The target was an Rhs family protein from Pseudomonadota.

Target sequence: MDGGYNLYQYNLNPIRWIDVTGLAGCTLIKADAVDHDYLLRLKRSEYPETFGHIQDAINGGQPYIVTIQRDAAKLNRKTSLKDVKTMKLKDRDEWPMAMFNEGGSGASVRHIGPSDNRGAGSSIGNVLSGPPNGTKIKVEVF

Starting minibinder sequence: NELEKKIKEFEKEYKELKKEVEKLEGDPSKATKLAIKLAILDINYAGHSEEVEDLFYELSYATSSEEAKKIMLKILKVMKKDFDKAVKKAQ

Folding the sequences together gives this model.
Amino acid sequence: MDGGYNLYQYNLNPIRWIDVTGLAGCTLIKADAVDHDYLLRLKRSEYPETFGHIQDAINGGQPYIVTIQRDAAKLNRKTSLKDVKTMKLKDRDEWPMAMFNEGGSGASVRHIGPSDNRGAGSSIGNVLSGPPNGTKIKVEVF
Amino acid sequence: NELEKKIKEFEKEYKELKKEVEKLEGDPSKATKLAIKLAILDINYAGHSEEVEDLFYELSYATSSEEAKKIMLKILKVMKKDFDKAVKKAQ
């Protein structure tokens, strides 16, 4: 472990985030395109583990145009994580995320530090909270 | 002792963060800031259960501040349960 954990080891140096502006690193831009409604730009340096995973997954053949479908999220997460065990002090990150139609079976799963993963997830969720189900999003990591 | 110190620290931070969550309104930046604070509280004290992990994932697709608040309050409730279990094991 790193910060540590037995009680202390995660308190060897408690994780602290200096910049908690939760929208930093996520920009949603309305697109004039036939195959997507918005461009979601993800600044890798803000959440290096999660956005690095997204880039690696896309480079490995996972979708980069995804469709919001929040109703499928619980089933998609159950499906994508079916054979992936939890790890101590890690979250299981999925690309595509379970909130997209393209998530679920066959999604890329990586164990990510929870602070990075939960911050990234909240930031993406906040910028995507307006568009309805069915909205198509093109995702780019920079 | 060290356990008593951690109990006091958790209870203080838990109460303060719960107040912030209860006051949450439609400010997305504030909602994300609170999510990060909740994650830190879980990492520092509560042991990172699968139930909490799943709730954080559910939070990532909430579509309103009221839904986000409800999920955050659930996260706090489960973290308290997880912490109480950890304290019992340490005694």

All structures and outcomes described here are computed predictions, and none was measured experimentally.

The first variant combined A39M and Y45V in the binder's second helix, where Ala39 rested against target Arg118 and Tyr45 had no lasting contact. Against the starting design, its predicted binding was inferior. Met39 still met Arg118 and Val45 reached target Tyr5, but the binder shifted and lost its hydrogen bonds to target Asn126. Methionine may have been too bulky for this spot.

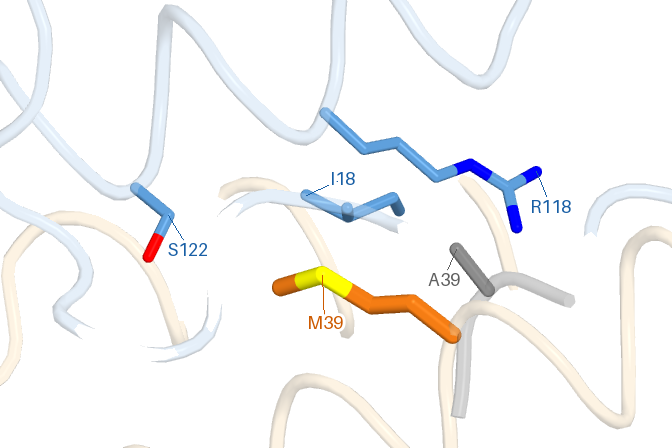
A39M is shown with target Ile18, Arg118 and Ser122, with the old side chain gray, the new one orange and target residues blue. Each close-up shows one of several predicted models, with close polar atoms joined by dashes; the text counts only contacts that most of the models share.

The next variant carried E50A, E53Y and A62L. In the third helix, Glu50 formed a salt bridge with target Arg92, and Glu53 with both Arg77 and Arg92; loop residue Ala62 only grazed the target. This was predicted to be a far weaker binder, and no reliable pose emerged. Removing carboxylates that complemented the arginines was a plausible cause.

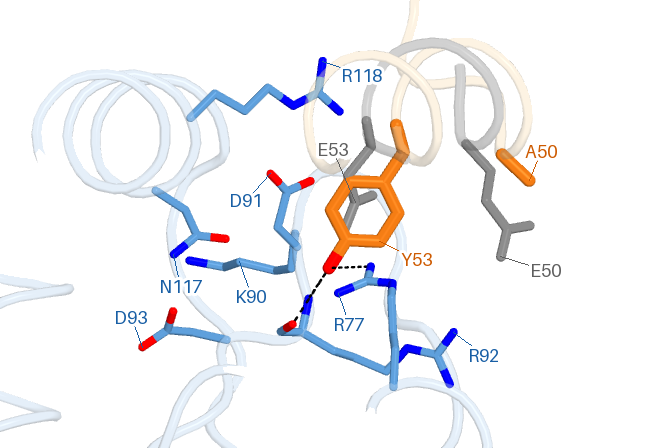
E53Y and E50A are shown with target residues including Arg77, Asp91 and Arg92.

K37E, N44A and Y45F altered second-helix residues that had no persistent target partner. Introducing them left predicted binding intact. Ala44 and Phe45 settled against target Leu12, and the Phe45 backbone hydrogen-bonded to target Tyr5, but these peripheral contacts apparently added little.

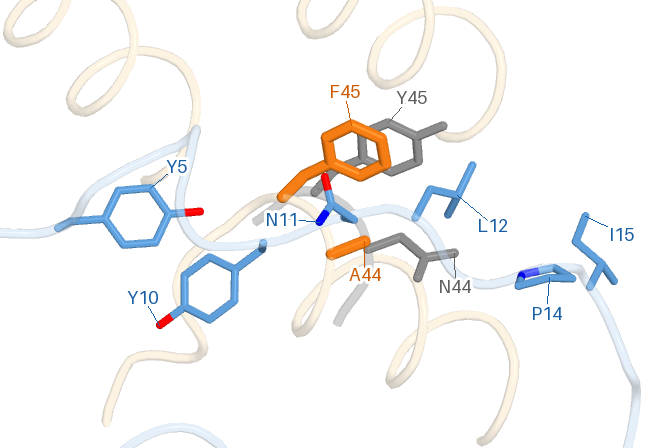
N44A and Y45F are shown with target residues including Tyr5, Tyr10 and Leu12.

I43V shortened a side chain lying on target Pro114 and Ser115, while E58D shortened one that brushed target Lys74. Modelled binding was indistinguishable from that of the current lead, still the starting design. Val43 touched target Leu89 and Pro114, and Asp58 paired with Lys74. Both substitutions preserved the original chemistry, which probably explained the tolerance.

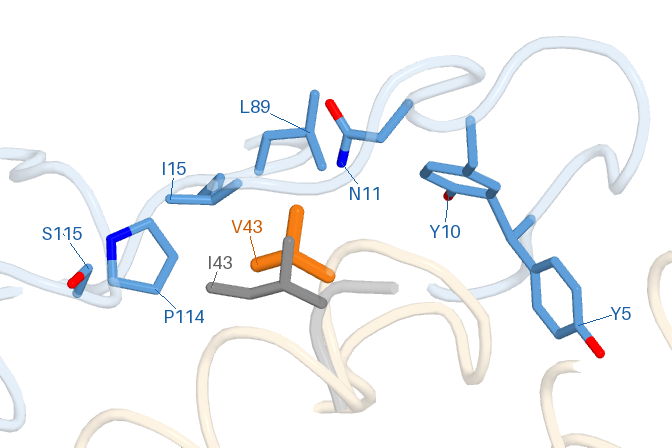
I43V is shown with target residues including Leu89, Pro114 and Ser115.

A35S, E50Q and V52R came next. Ala35 and Val52 made only glancing contact with target Ser122 and Arg118, respectively, whereas Glu50 lay on target Thr86 and paired with Arg92. The variant was a weaker binder in the prediction. Ser35 hydrogen-bonded to Ser122 and Arg52 reached target Tyr5, but neutral Gln50 lost the salt bridge. The pose moved, and binder His48 lost its hydrogen bond to target Asp91. These polar losses may have outweighed the gains.

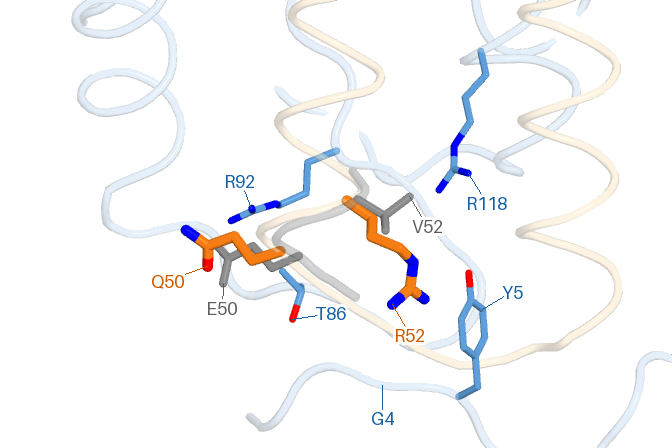
E50Q and V52R are shown with target residues including Tyr5, Thr86 and Arg92.

Another variant joined I36L, at a residue lying over target Gly119, with E53R and D54E, at acids that both paired with target Arg77. Introducing these lowered predicted binding. Leu36 kept its contact, and Glu54 bridged target Arg77 and Arg92. Arg53 paired with target Asp91 but brought positive charge close to Arg118, suggesting that charge reversal suited this arginine-rich surface poorly.

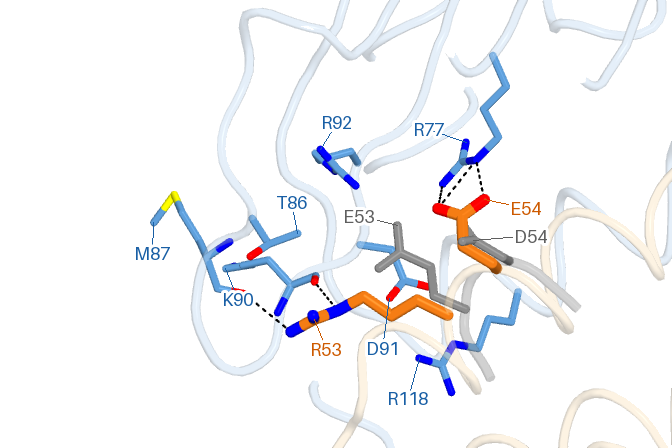
E53R and D54E are shown with target residues including Arg77, Asp91, Arg92 and Arg118.

A39S was then paired with K89E. Ala39 lay against target Arg118, while Lys89, in the fourth helix, had no regular contact. Predicted binding matched that of the current lead. Ser39 still rested on Arg118, presumably being small enough to fit, and Glu89 remained unengaged.

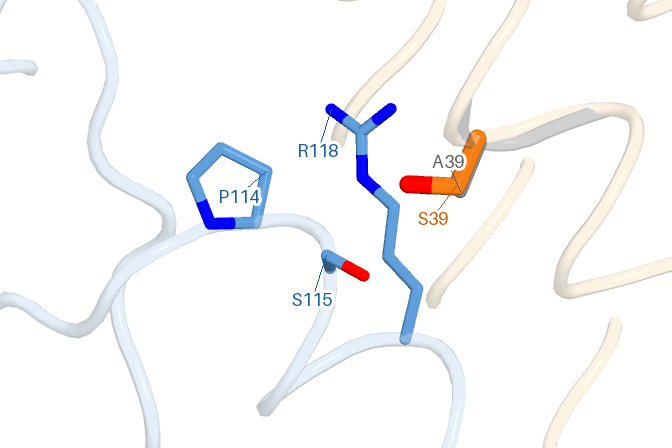
A39S is shown with target Pro114, Ser115 and Arg118.

E53V, D54W and E58D changed the third helix, where Glu53 and Asp54 held target Arg77 and Glu58 skimmed Lys74. The variant was computed to be a far weaker binder and had no dependable pose. Since E58D had been tolerated earlier, the likelier cause was placing hydrophobic side chains where acids had met arginines.

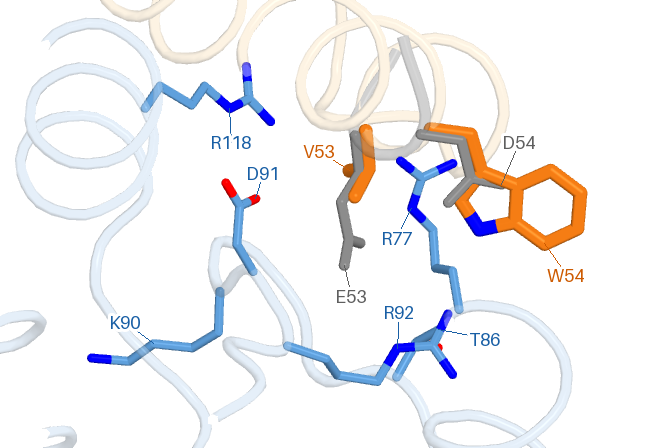
E53V and D54W are shown with target residues including Arg77, Arg92 and Arg118.

K30E and T32I lay early in the second helix. Lys30 had no stable partner, and Thr32 hydrogen-bonded to target Asn126. Introducing the pair raised predicted binding, and this variant became the current lead. Ile32 gave up the hydrogen bond and nestled against target Leu23, Ser122 and Ser123, while Glu30 made no lasting contact. Added nonpolar packing was a reasonable explanation, although the substitutions were not tested separately.

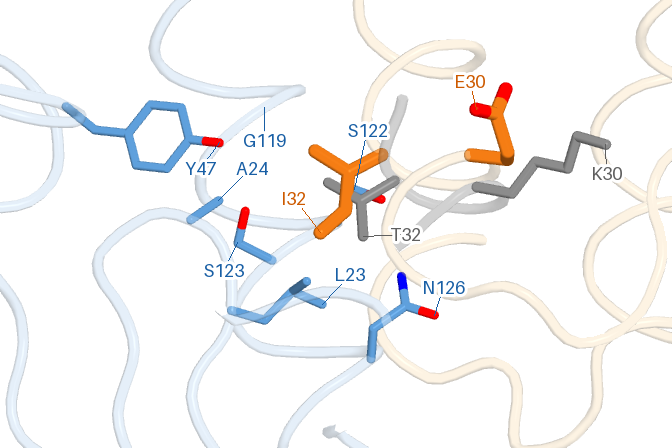
T32I and K30E are shown with target residues including Leu23, Ser122, Ser123 and Asn126.

A31H, Y57W and E58Y followed. Ala31 and Glu58 hardly touched the target, whereas Tyr57 lay against target Arg77, Met97 and Ala98 and hydrogen-bonded to the Ala98 backbone. Predicted binding was inferior to the current lead's. His31 stayed marginal and Tyr58 engaged target Lys74. Trp57 spread onto target Ala73 and Lys74 but lost the hydrogen bond, and binder Tyr61 and Thr63 left target Arg70. The larger rings may have disturbed neighboring contacts.

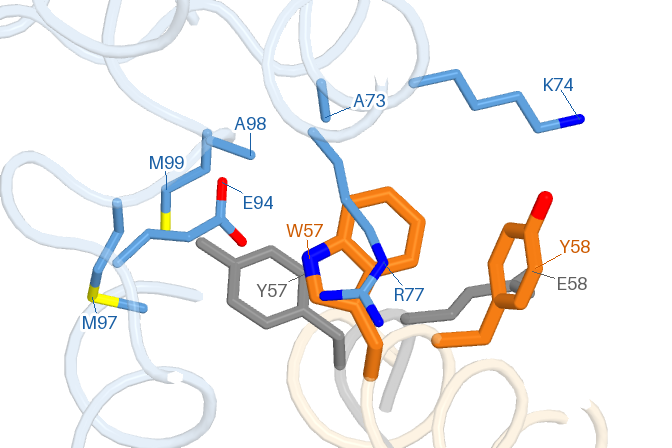
Y57W and E58Y are shown with target residues including Ala73, Lys74, Arg77 and Ala98.

L34K, S49D and D82N affected the second helix, the following loop and the fourth helix, all at residues without sustained target contact. The variant was predicted to be a far stronger binder and became the current lead. The new residues also stayed clear, yet the pose shifted, bringing binder Ile36 onto target Arg118 and Ile40 onto Pro114 and Ser115. This repacking may have helped, but the contacts did not reveal which substitution prompted it.

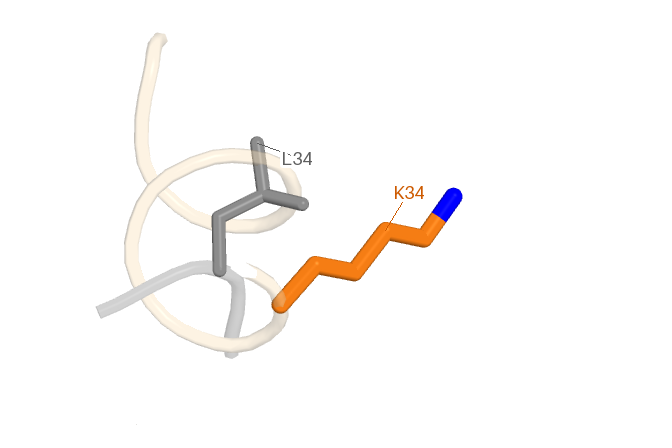
L34K is shown, with no target residue near enough to be drawn.

K23E and K89E reversed charges in the first and fourth helices, where neither lysine had a steady partner. Introducing them sharply lowered modelled binding. Glu23 stayed unengaged and Glu89 grazed target Gly3, but the binder moved, losing the newly gained contacts of Ile36 and Ile40. K89E had been tolerated in the starting design, so Glu23 or the combined charge change may have mattered; direct contacts offered no explanation.

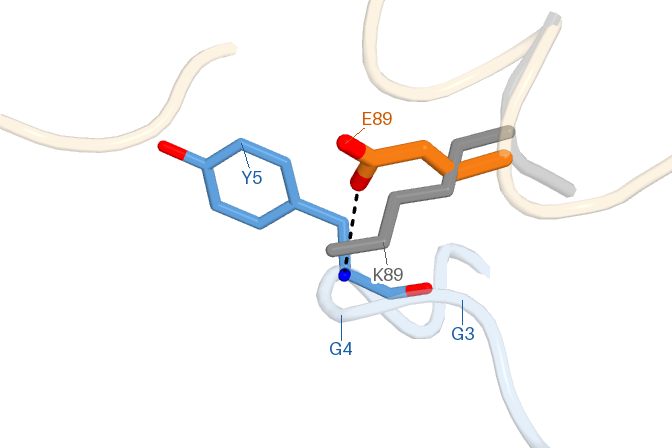
K89E is shown with target Gly3, Gly4 and Tyr5, with the old binder laid onto the new pose.

S29E and Y57N replaced a serine hydrogen-bonded to target Asp19 and the tyrosine spanning target Arg77 and Ala98. Computed binding was inferior to the current lead's. Glu29 lay against target Thr21 and Gly22, and Asn57 retained only Arg77. The pose shifted, and Ile40 again left target Pro114 and Ser115. Asparagine was perhaps too short to replace the tyrosine's interactions, though Glu29 could also have contributed.

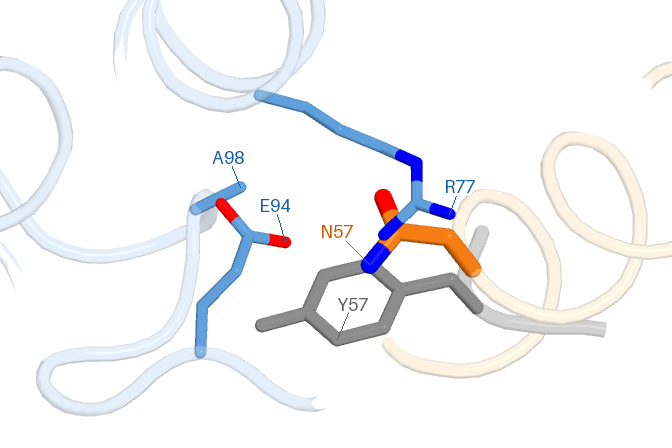
Y57N is shown with target Arg77, Glu94 and Ala98, with the old binder laid onto the new pose.

E25K, A39S and L41I were introduced together. Loop residue Glu25 and second-helix Leu41 lacked stable contacts, and Ala39 now only brushed target Arg118. The variant was an equivalent binder in the prediction. Lys25 and Ile41 remained unengaged, while Ser39 hydrogen-bonded to Arg118, apparently for little net benefit.

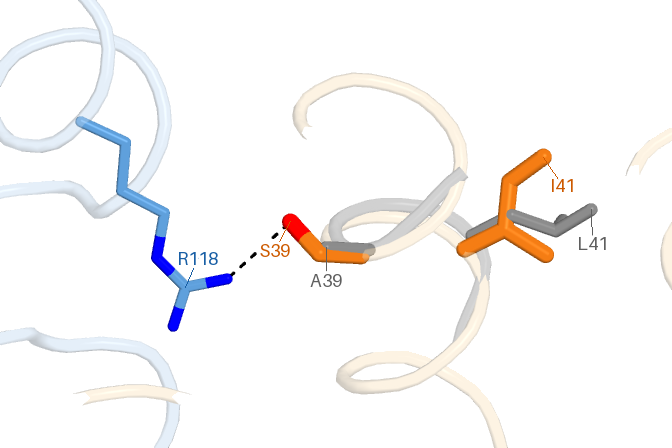
A39S and L41I are shown with target Arg118.

A39S was also combined with N44A and Y57K. Ala39 skimmed target Arg118, Asn44 skimmed Leu89, and Tyr57 held target Arg77 and Ala98. Introducing these raised predicted binding, making this variant the current lead. In a shifted pose, Ser39 hydrogen-bonded to Arg118 and Ala44 had no steady contact. Lys57 lay along Arg77 despite their like charges, formed a salt bridge with target Asp93 and hydrogen-bonded to target Asn117. Because A39S and N44A had appeared in neutral variants, the lysine's long reach to new polar partners was the likeliest contribution, though it was never isolated.

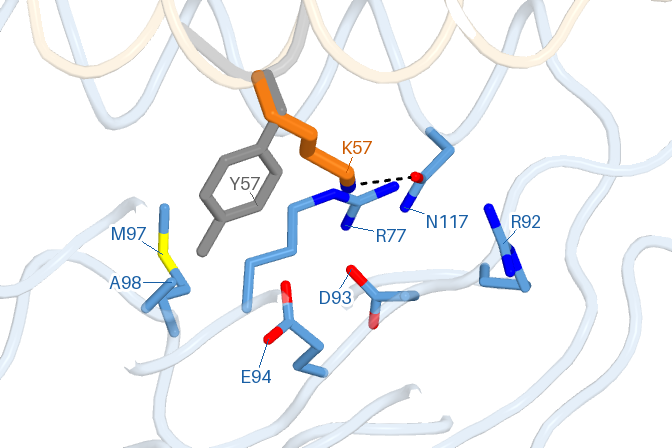
Y57K is shown with target residues including Arg77, Asp93 and Asn117.

E53R, E58M and Y61N altered the third helix. Glu53 bridged target Arg77 and Arg92, Glu58 grazed Lys74, and Tyr61 rested on target Ala73 and Met99. Predicted binding was far inferior to the current lead's, with no trustworthy pose. Charge reversal beside the arginines and loss of aromatic packing could both have contributed.

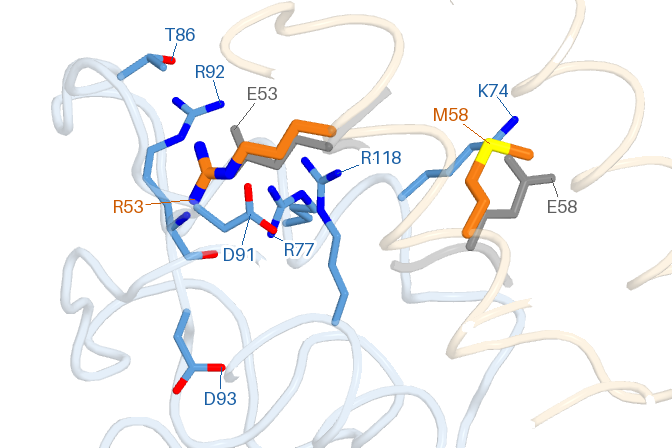
E53R and E58M are shown with target residues including Lys74, Arg77 and Arg92, with the variant laid onto the earlier design's pose.

The best design therefore carried K30E, T32I, L34K, A39S, N44A, S49D, Y57K and D82N. It had a confidently modelled interface and was predicted to bind far better than the starting design.

Final sequence: NELEKKIKEFEKEYKELKKEVEKLEGDPSEAIKKAIKLSILDIAYAGHDEEVEDLFKELSYATSSEEAKKIMLKILKVMKKNFDKAVKKAQ

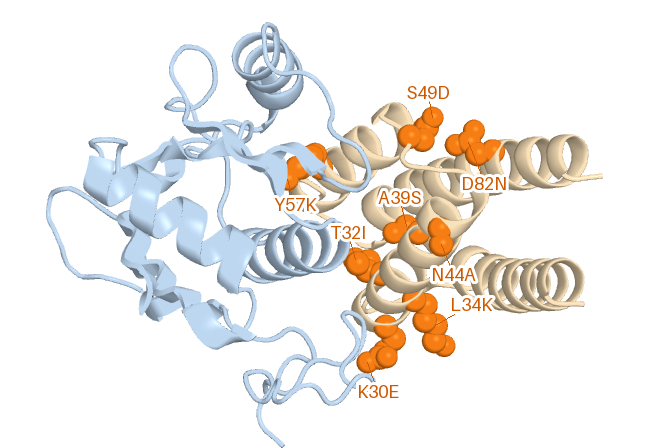
The final complex is shown with the target pale blue, the binder pale orange and the side chains that differ from the start as orange spheres.

Taken together, the predictions favored acids at binder positions 50, 53 and 54, facing target Arg77 and Arg92. Every variant that replaced Glu53 fared worse, although each carried other substitutions. Beside these acids, binder His48 hydrogen-bonded to target Asp91 and the Lys90 backbone, and a long, positive side chain at position 57 reached target Asp93 and Asn117.

The favored designs also supplied nonpolar packing: binder Ile36 and Phe56 against target Arg118, Ile40 and Ile43 against Pro114, and Tyr61 against Ala73 and Met99. Isoleucine at position 32 accompanied an improvement, though its contacts did not persist in the final pose, and position 39 suited a small residue, alanine or serine. The predictions argued against neutralizing or reversing the acidic cluster, adding bulk at position 39, placing tryptophan or asparagine at 57, and assuming that charge changes away from the interface are harmless.